# Shaping a minibinder against a plant PRELI/MSF1 protein

The target is a PRELI/MSF1 domain-containing protein from a flowering plant (Magnoliopsida): MVRAYSQEHTYKHPWERVTSASWRKFADPENKRILSHILEVDTLNHKLDSISGRLYTTRAITIHAPGPWFLRKIIRQDICHCVESTVVDAQSRSMQLSTRNISLEKYIEVEEKIRYDPHPDNPKLWTVCKQETSIRIKPLSALASMAEKIEQKCVDKFQANSAKGREVMERMCKYLEAESRGISA

The starting design is a 68-residue minibinder: GIVSEMDKLVKFVEENGAGLEERLKKNIKKVRDEFYEAVKKGDEDRAMKLYENYKGLAKIVKTFKELN

Here is the predicted structure of the unmutated complex.
Amino acid sequence: MVRAYSQEHTYKHPWERVTSASWRKFADPENKRILSHILEVDTLNHKLDSISGRLYTTRAITIHAPGPWFLRKIIRQDICHCVESTVVDAQSRSMQLSTRNISLEKYIEVEEKIRYDPHPDNPKLWTVCKQETSIRIKPLSALASMAEKIEQKCVDKFQANSAKGREVMERMCKYLEAESRGISA
Amino acid sequence: GIVSEMDKLVKFVEENGAGLEERLKKNIKKVRDEFYEAVKKGDEDRAMKLYENYKGLAKIVKTFKELN
């Protein structure tokens, strides 16, 4: 079974500010408190393709993700490792992030795709964020008989964490806006 | 076994991990050391959690190798 959902959010900030905020959001101590489920973020590769001008980044993200109580006897870990691949194209003003779990992959596949583009209604000053999340319980795993319950719990958790992520991004955009106008944070 | 796998991973990142963040290399060593201590103390639950963490870290290193 695959459960998929999408979300859209408008940042009333230019694309350049939103992409800078996305890059910098994990360094701010207050953001670390809001995103307390993110334990570590480590860059594995960072490559500028000089011909296209595209910037490719791969990050490993370590997440505190204890399972629901009814799964803790089967899945006895509360750490999930994910890989995030990012492509930034400053010429076309597009940013795409794809995140997937690399631990627990025998039981569950989670993929999250986020893109940031100039908002069509105000491309100079606004940015639209589109997020697609898919969750699949492996059909031959020990979890298969409970897949719908597990998928719904995961959807609820990812939606809550997405709201925290939007809060962090709005905070970073406000900070960067003040910085660009010469006002101290 | 498992300890031998962890020792091989630590050795690999020490010898070939120039592009890896020092924090990540330190965490890999820490997980190995804590796993060894958990096994020594007979703390089976903690040892299993550390082994699952190690497996994720090993995949991160594999991803690093494929990219570089």
């Amino acid at each position: 079974m695959v459960r998929a959902y999408s979300q859209e959010h408008t940042y009333k900030h230019p694309w350049e500010r939103v992409t800078s905020a996305s890059w910098r959001k994990f360094a701010d101590p207050e953001n670390k408190r809001i995103l307390s489920h993110i334990l570590e973020v480590d860059t594995l590769n960072h490559k500028l393709d000089s011909i296209s001008g595209r910037l490719y980044t791969t990050r490993a993200i370590t997440i505190h993700a204890p399972g629901p109580w009814f799964l803790r006897k089967i899945i006895r870990q509360d750490i999930c490792h994910c890989v995030e691949s990012t492509v930034v194209d400053a010429q076309s003003r597009s940013m795409q992030l794809s995140t997937r779990n690399i631990s627990l992959e025998k039981y569950i596949e989670v993929e999250e795709k986020i893109r940031y583009d100039p908002h069509p209604d105000n491309p100079k000053l606004w940015t639209v964020c589109k997020q697609e999340t898919s969750i699949r319980i492996k059909p031959l795993s020990a979890l298969a008989s409970m897949a719908e319950k597990i998928e719904q719990k995961c959807v609820d958790k990812f939606q809550a964490n997405s709201a925290k992520g939007r809060e962090v991004m709005e905070r970073m955009c406000k900070y960067l806006e003040a910085e660009s106008r010469g006002i101290s944070a | 076994g498992i300890v031998s796998e962890m020792d091989k991973l630590v050795k690999f990142v020490e010898e070939n991990g120039a592009g890896l963040e020092e924090r990540l290399k330190k965490n890999i060593k820490k997980v190995r050391d804590e796993f060894y201590e958990a096994v020594k103390k007979g703390d089976e639950d903690r040892a299993m959690k550390l082994y699952e963490n190690y497996k994720g870290l090993a995949k991160i290193v594999k991803t690093f190798k494929e990219l570089n």

The site spreads across the target's beta strands and neighboring loops. It includes an acidic pair, Glu40 and Asp42, a largely nonpolar surface around Leu44, Ala60 and Ile102, and the ring of His81. The loops add the charges of Arg76 and Glu105. The binder meets the acidic pair with its second helix and covers most of the rest with its third.

All structures and binding outcomes here come from computation, not measurement. Each design is made from, and compared with, the best so far, called the working design.

## The third helix along the strands

Computed against the starting design, N53Q is negative for binding. The binder's Asn53 hydrogen-bonds to target His81, whereas Gln53 only grazes Gln77, Ile79 and His81. The extra methylene probably carries the amide past its partner, and Asn53 stays.

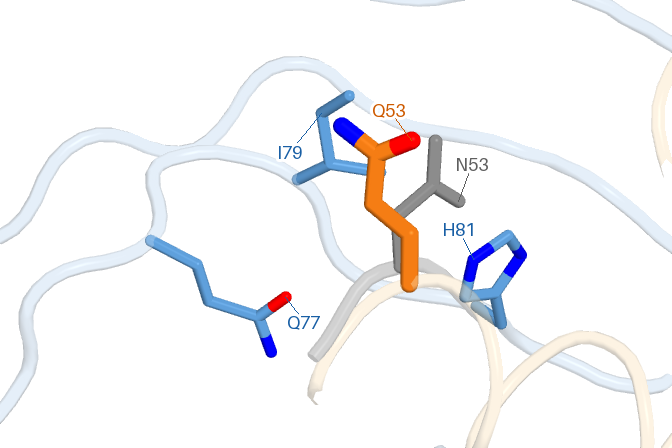
N53Q beside target Gln77, Ile79 and His81, with the old side chain gray, the new one orange and target residues blue. The close-ups each come from a single predicted structure, whose polar contacts are dashed; the text follows the consensus of the predictions, so the two can differ.

When it comes to L57Y, predicted binding stays about where it was. Leucine and tyrosine both rest against target His81, so the larger ring appears to add little. The substitution is not kept.

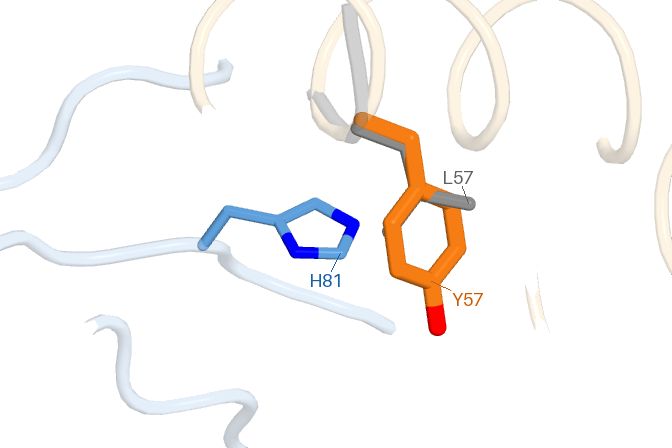
L57Y next to target His81.

The K59F variant's predicted affinity is lower than the working design's. The binder's Lys59 lies against target Ile102, hydrogen-bonds to its backbone and forms a salt bridge with Glu105. Phenylalanine keeps only the packing. Losing the charged tip probably outweighs a new hydrogen bond from binder Asn68 to the target's Leu44 backbone, and Lys59 remains.

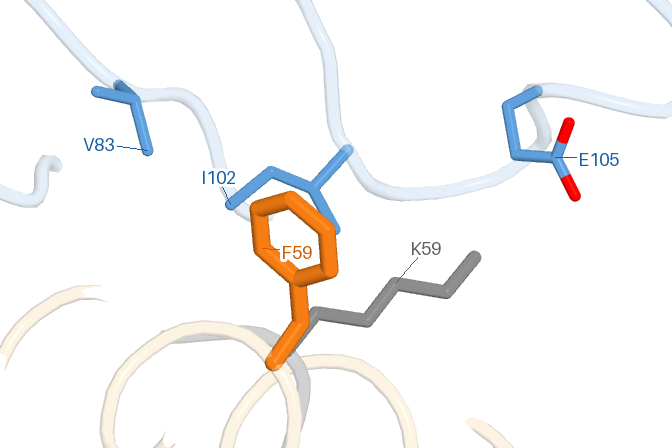
K59F with target Val83, Ile102 and Glu105.

F64Y is predicted to be detrimental to binding. The binder's Phe64 only brushes target Leu44, while tyrosine settles against it. Elsewhere, binder Leu67 and Asn68 gain hydrogen bonds and Glu21 stops packing against target Asp42. These contacts do not explain the decline, and the starting design stands.

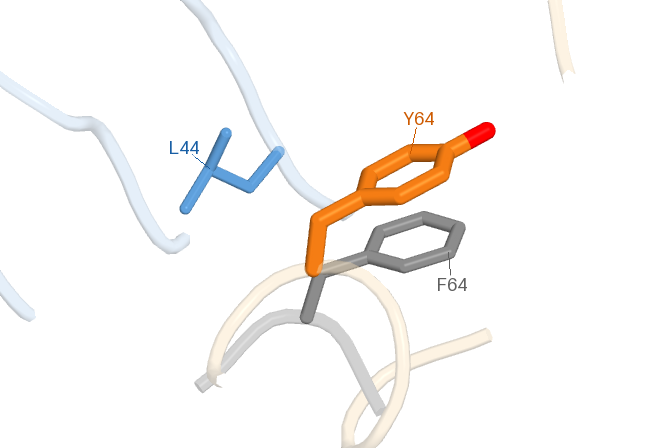
F64Y beside target Leu44.

## The acidic pair and the nonpolar surface

Computed together, G1S, E21S and T63I are positive for binding, and all three enter the working design. Binder position 1 has no lasting target contact either way. Ser21 replaces a negative charge close to target Asp42 with a hydrogen bond to it. Ile63 packs against target Val83 and Ile102, where threonine met Leu44.

Binder Lys49 also gains a salt bridge with target Asp78, and Asn68 a hydrogen bond to the Leu44 backbone. Reduced repulsion and a better nonpolar fit are both plausible causes, but no single substitution can take the credit.

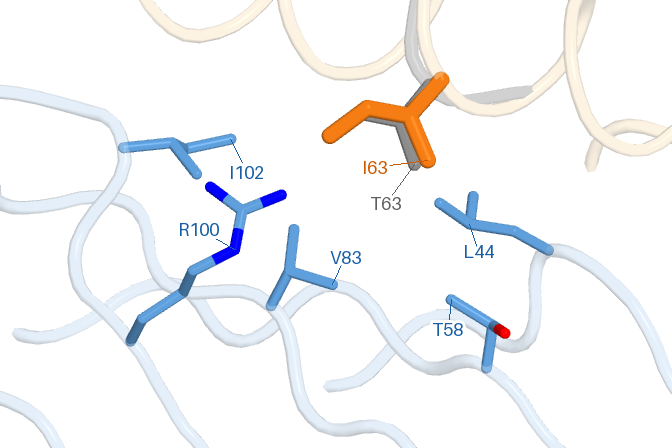
T63I among target Leu44, Thr58, Val83, Arg100 and Ile102.

With S21E, R23Y and L67I, predicted binding gets much worse, and the set is dropped. The variant cannot be placed reliably on the target, so its contacts are unknown. It restores an acid near target Asp42, removes the arginine that paired with Glu40 and Asp42, and reshapes a side chain that lay against Asn45 and Thr58. Poorer charge matching is a reasonable guess, though the effects cannot be separated.

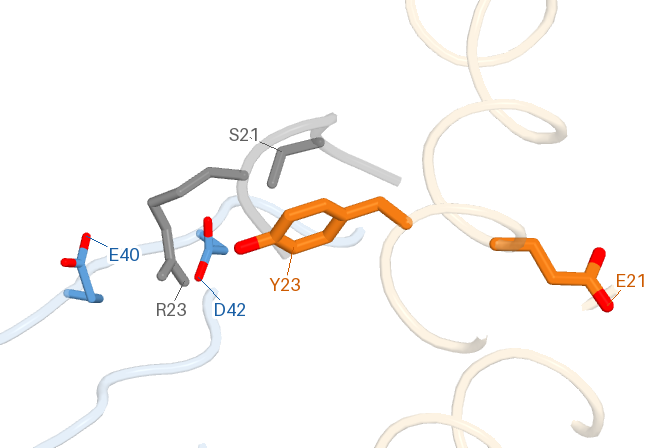
R23Y and S21E near target Glu40 and Asp42, with the variant overlaid on the earlier design's pose.

The L57K variant's modelled affinity is higher, making it the working design. Where leucine leaned on target His81, lysine forms a salt bridge with Glu40. Binder Arg23 gives up its own bridge to Glu40, and Lys49 its bridge to Asp78, while binder Leu24, Asn27 and Phe64 gain packing. A flexible, polar side chain seems to suit this spot beside an acid.

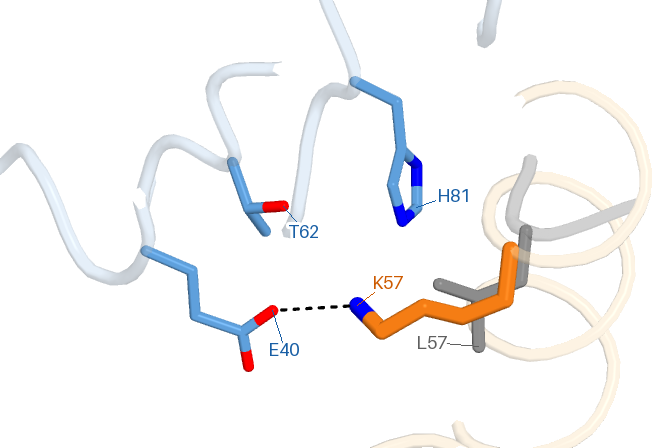
L57K with target Glu40, Thr62 and His81.

K57Q is expected to be roughly neutral for binding, so Lys57 stays. Glutamine loses the salt bridge and only skims target His81, but binder Arg23 resumes its pairing with target Glu40. That exchange may compensate, which suggests that the benefit at position 57 does not strictly require a charge there.

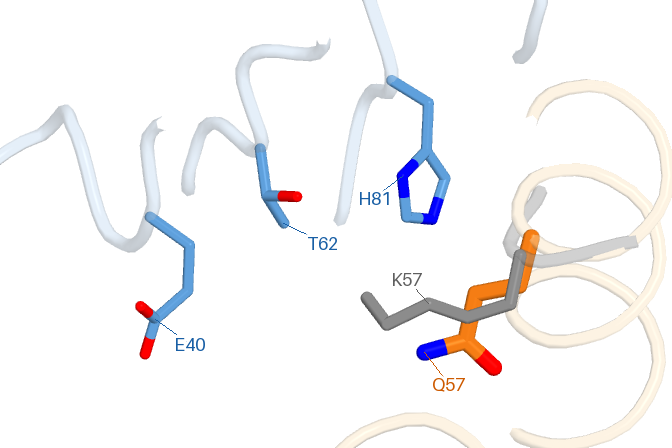
K57Q with target Glu40, Thr62 and His81.

## The binder's loop and second helix

The computed effect of L20H is strongly negative for binding, and it is discarded. The binder's Leu20 makes only glancing contact with target Leu44, as histidine does with Thr43. Nearby, however, binder Arg23 loses its salt bridge to target Asp42. Leucine may help hold the loop and the adjoining helix in position.

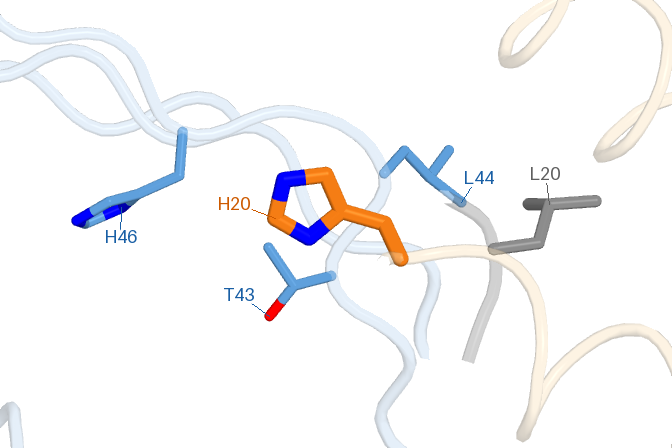
L20H near target Thr43, Leu44 and His46.

As for N27D, predicted binding gets worse. The binder's Asn27 touches and hydrogen-bonds to target Glu40. Aspartate has nearly the same shape but sets one negative charge beside another, and binder Lys57 loses its bridge to Glu40. Binder Arg23 takes up that acid while releasing the target's Val41 backbone. Repulsion is the likely cost, and Asn27 is retained.

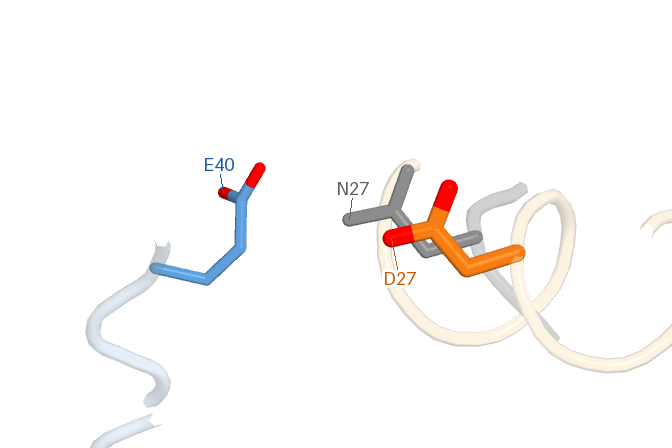
N27D beside target Glu40.

## Around His81 and Leu44

Combining M48Y, N53Y and I60F leaves predicted affinity about the same. Binder Tyr48 rests on target Arg76, as methionine did. Tyr53 hydrogen-bonds to target Glu40, packs against Thr62 and Ile79, and bonds to His81 through its own backbone. Phe60 trades target Leu44 for His81, Cys82, Val83 and Ile102, keeping Ala60. The broader contact brings no net benefit, though gains and losses could be cancelling, and none of the three is kept.

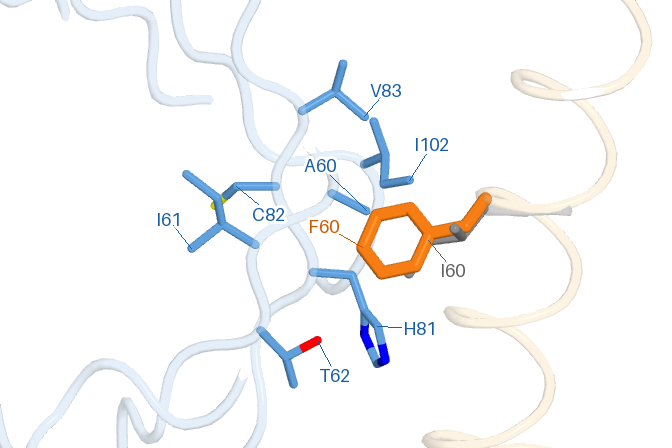
I60F among target Ala60, His81, Val83 and Ile102.

G56E is likely about neutral for binding, according to the prediction. The binder's Gly56 scarcely reaches target His81 and Ile102, whereas glutamate hydrogen-bonds to Gln77, His81 and Ser103. Losses elsewhere may offset this: binder Met48 and Glu52 come away from target Arg76 and Gln77, and Lys59 loses its bond to the Ile102 backbone. Glycine stays.

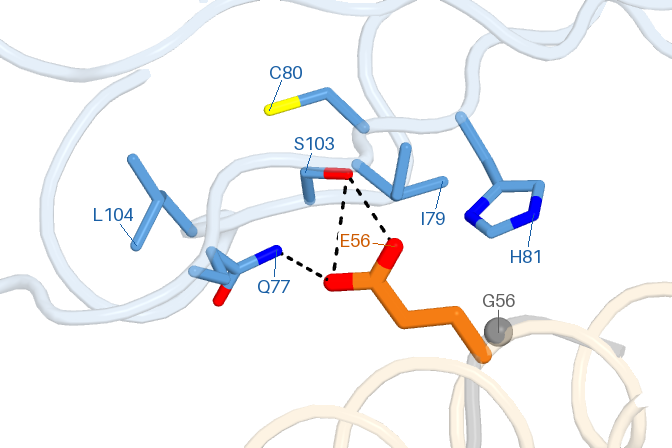
G56E with target Gln77, His81 and Ser103.

Computed against the working design, G56F is strongly negative for binding and is rejected. No dependable bound arrangement emerges. A rigid ring plausibly cannot fit where glycine lets the helix approach the target, while glutamate can bend toward polar partners.

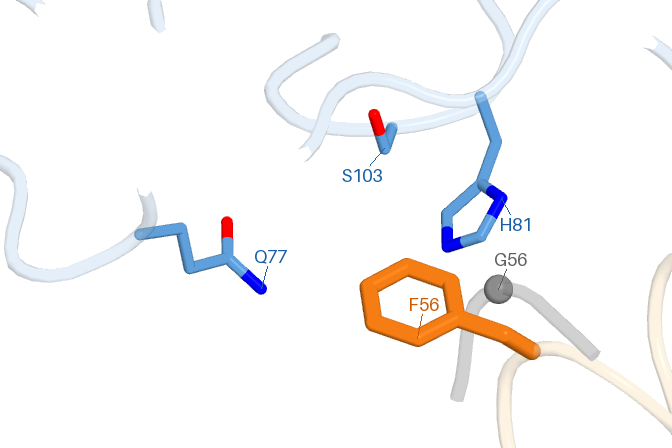
G56F with target Gln77, His81 and Ser103.

When it comes to L20Y, predicted binding gets much worse, so Leu20 remains. The binder's light touch on target Leu44 disappears, which hardly explains so large a drop. With histidine also faring badly, a structural role for this leucine looks plausible.

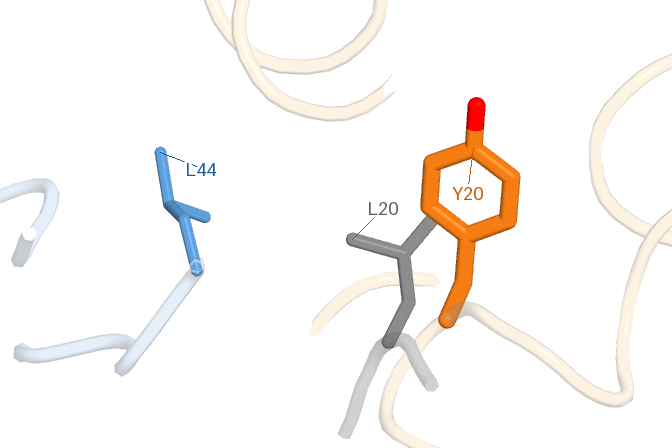
L20Y near target Leu44.

The G56T variant's modelled affinity is far lower, and it too is set aside. Threonine presses on target His81 and Ile102, which glycine hardly reached, while binder Met48 and Glu52 again lose their packing. Its branch close to the backbone may crowd the interface without supplying glutamate's compensating hydrogen bonds.

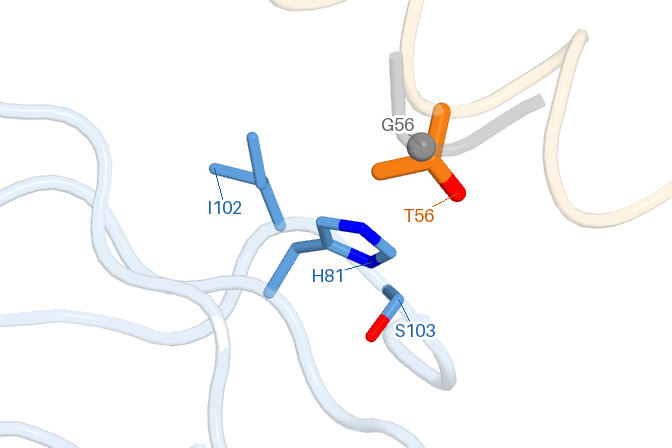
G56T with target His81, Ile102 and Ser103.

## The flanks at Leu44 and Arg76

F64H is predicted to be beneficial for binding and joins the working design. Both rings lie against target Leu44, and the backbone of binder Leu67 gains a hydrogen bond to target Asn45. That bond also appeared with the unfavorable F64Y in an earlier design, so it cannot be the whole explanation. A smaller polar ring may simply fit better here.

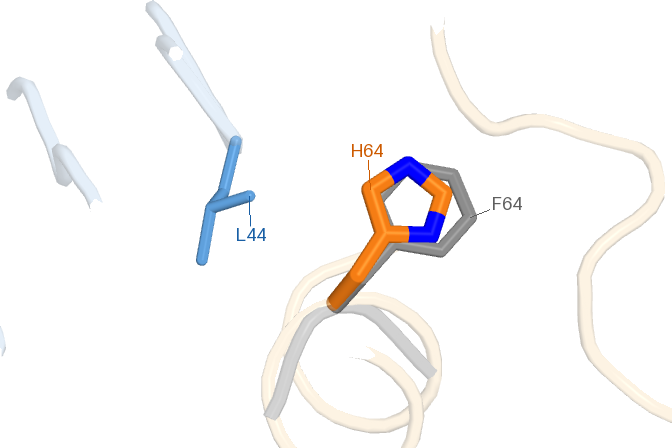
F64H beside target Leu44.

The computed outcome of K49Y is essentially flat for binding. The binder's Lys49 lies along target Arg76, while tyrosine contacts Gln77 and Asp78 and hydrogen-bonds to the latter. Binder Asn53 meanwhile loses its packing against target Ile79. The trade looks even, and Lys49 stays.

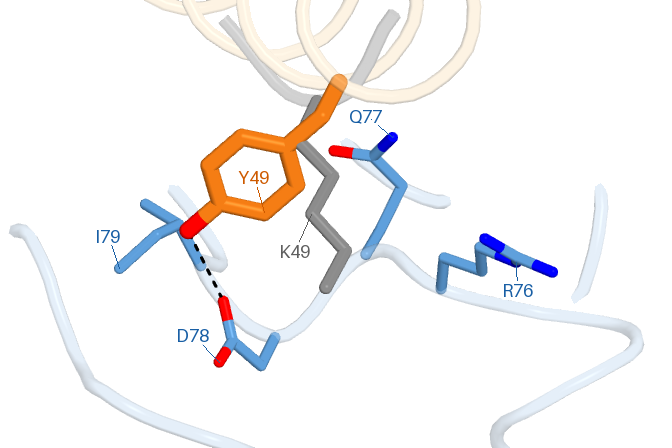
K49Y with target Arg76, Gln77, Asp78 and Ile79.

## What this surface wants from a binder

The best design overall carries G1S, E21S, L57K, T63I and F64H. It is predicted to bind far better than the start, with a confidently modelled interface.

Its sequence is: SIVSEMDKLVKFVEENGAGLSERLKKNIKKVRDEFYEAVKKGDEDRAMKLYENYKGKAKIVKIHKELN

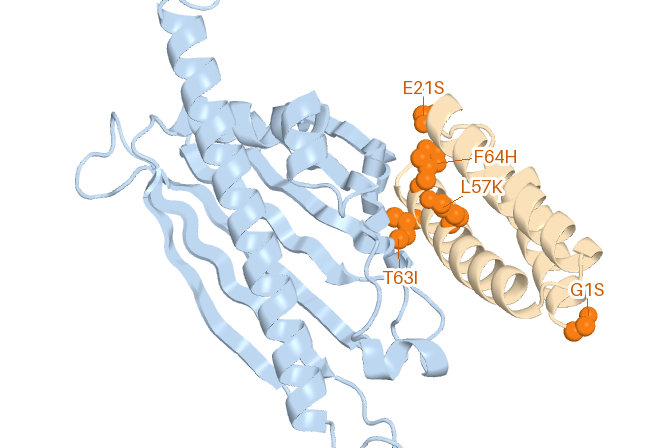
The whole final complex, with the target pale blue, the binder pale orange and side chains that differ from the start as orange spheres.

Opposite the target's Glu40 and Asp42, the predictions favor positive or neutral polar side chains: binder Arg23, Asn27, and lysine or glutamine at 57. Ser21 fits this pattern, although it is never tested alone. Binder position 59 favors lysine, whose chain lies against target Ile102 while its charge meets Glu105.

Along the strands, the binder's nonpolar Ile60, Ile63 and Leu67 cover target Leu44, Ala60, Ile102 and Thr58, and histidine is the preferred ring among those tried at 64. The short amides of binder Asn53 and Asn68 supply hydrogen bonds to target His81 and Asn45, while binder Asp45 pairs with target Arg76.

On the binder, the predictions argue against an acid at 27, glutamine at 53, aromatic replacements for Leu20, and aromatic or beta-branched residues in place of Gly56. Those last two positions hardly touch the target, yet they are among the most sensitive, so a sparse contact is not in itself a reason to add a larger side chain.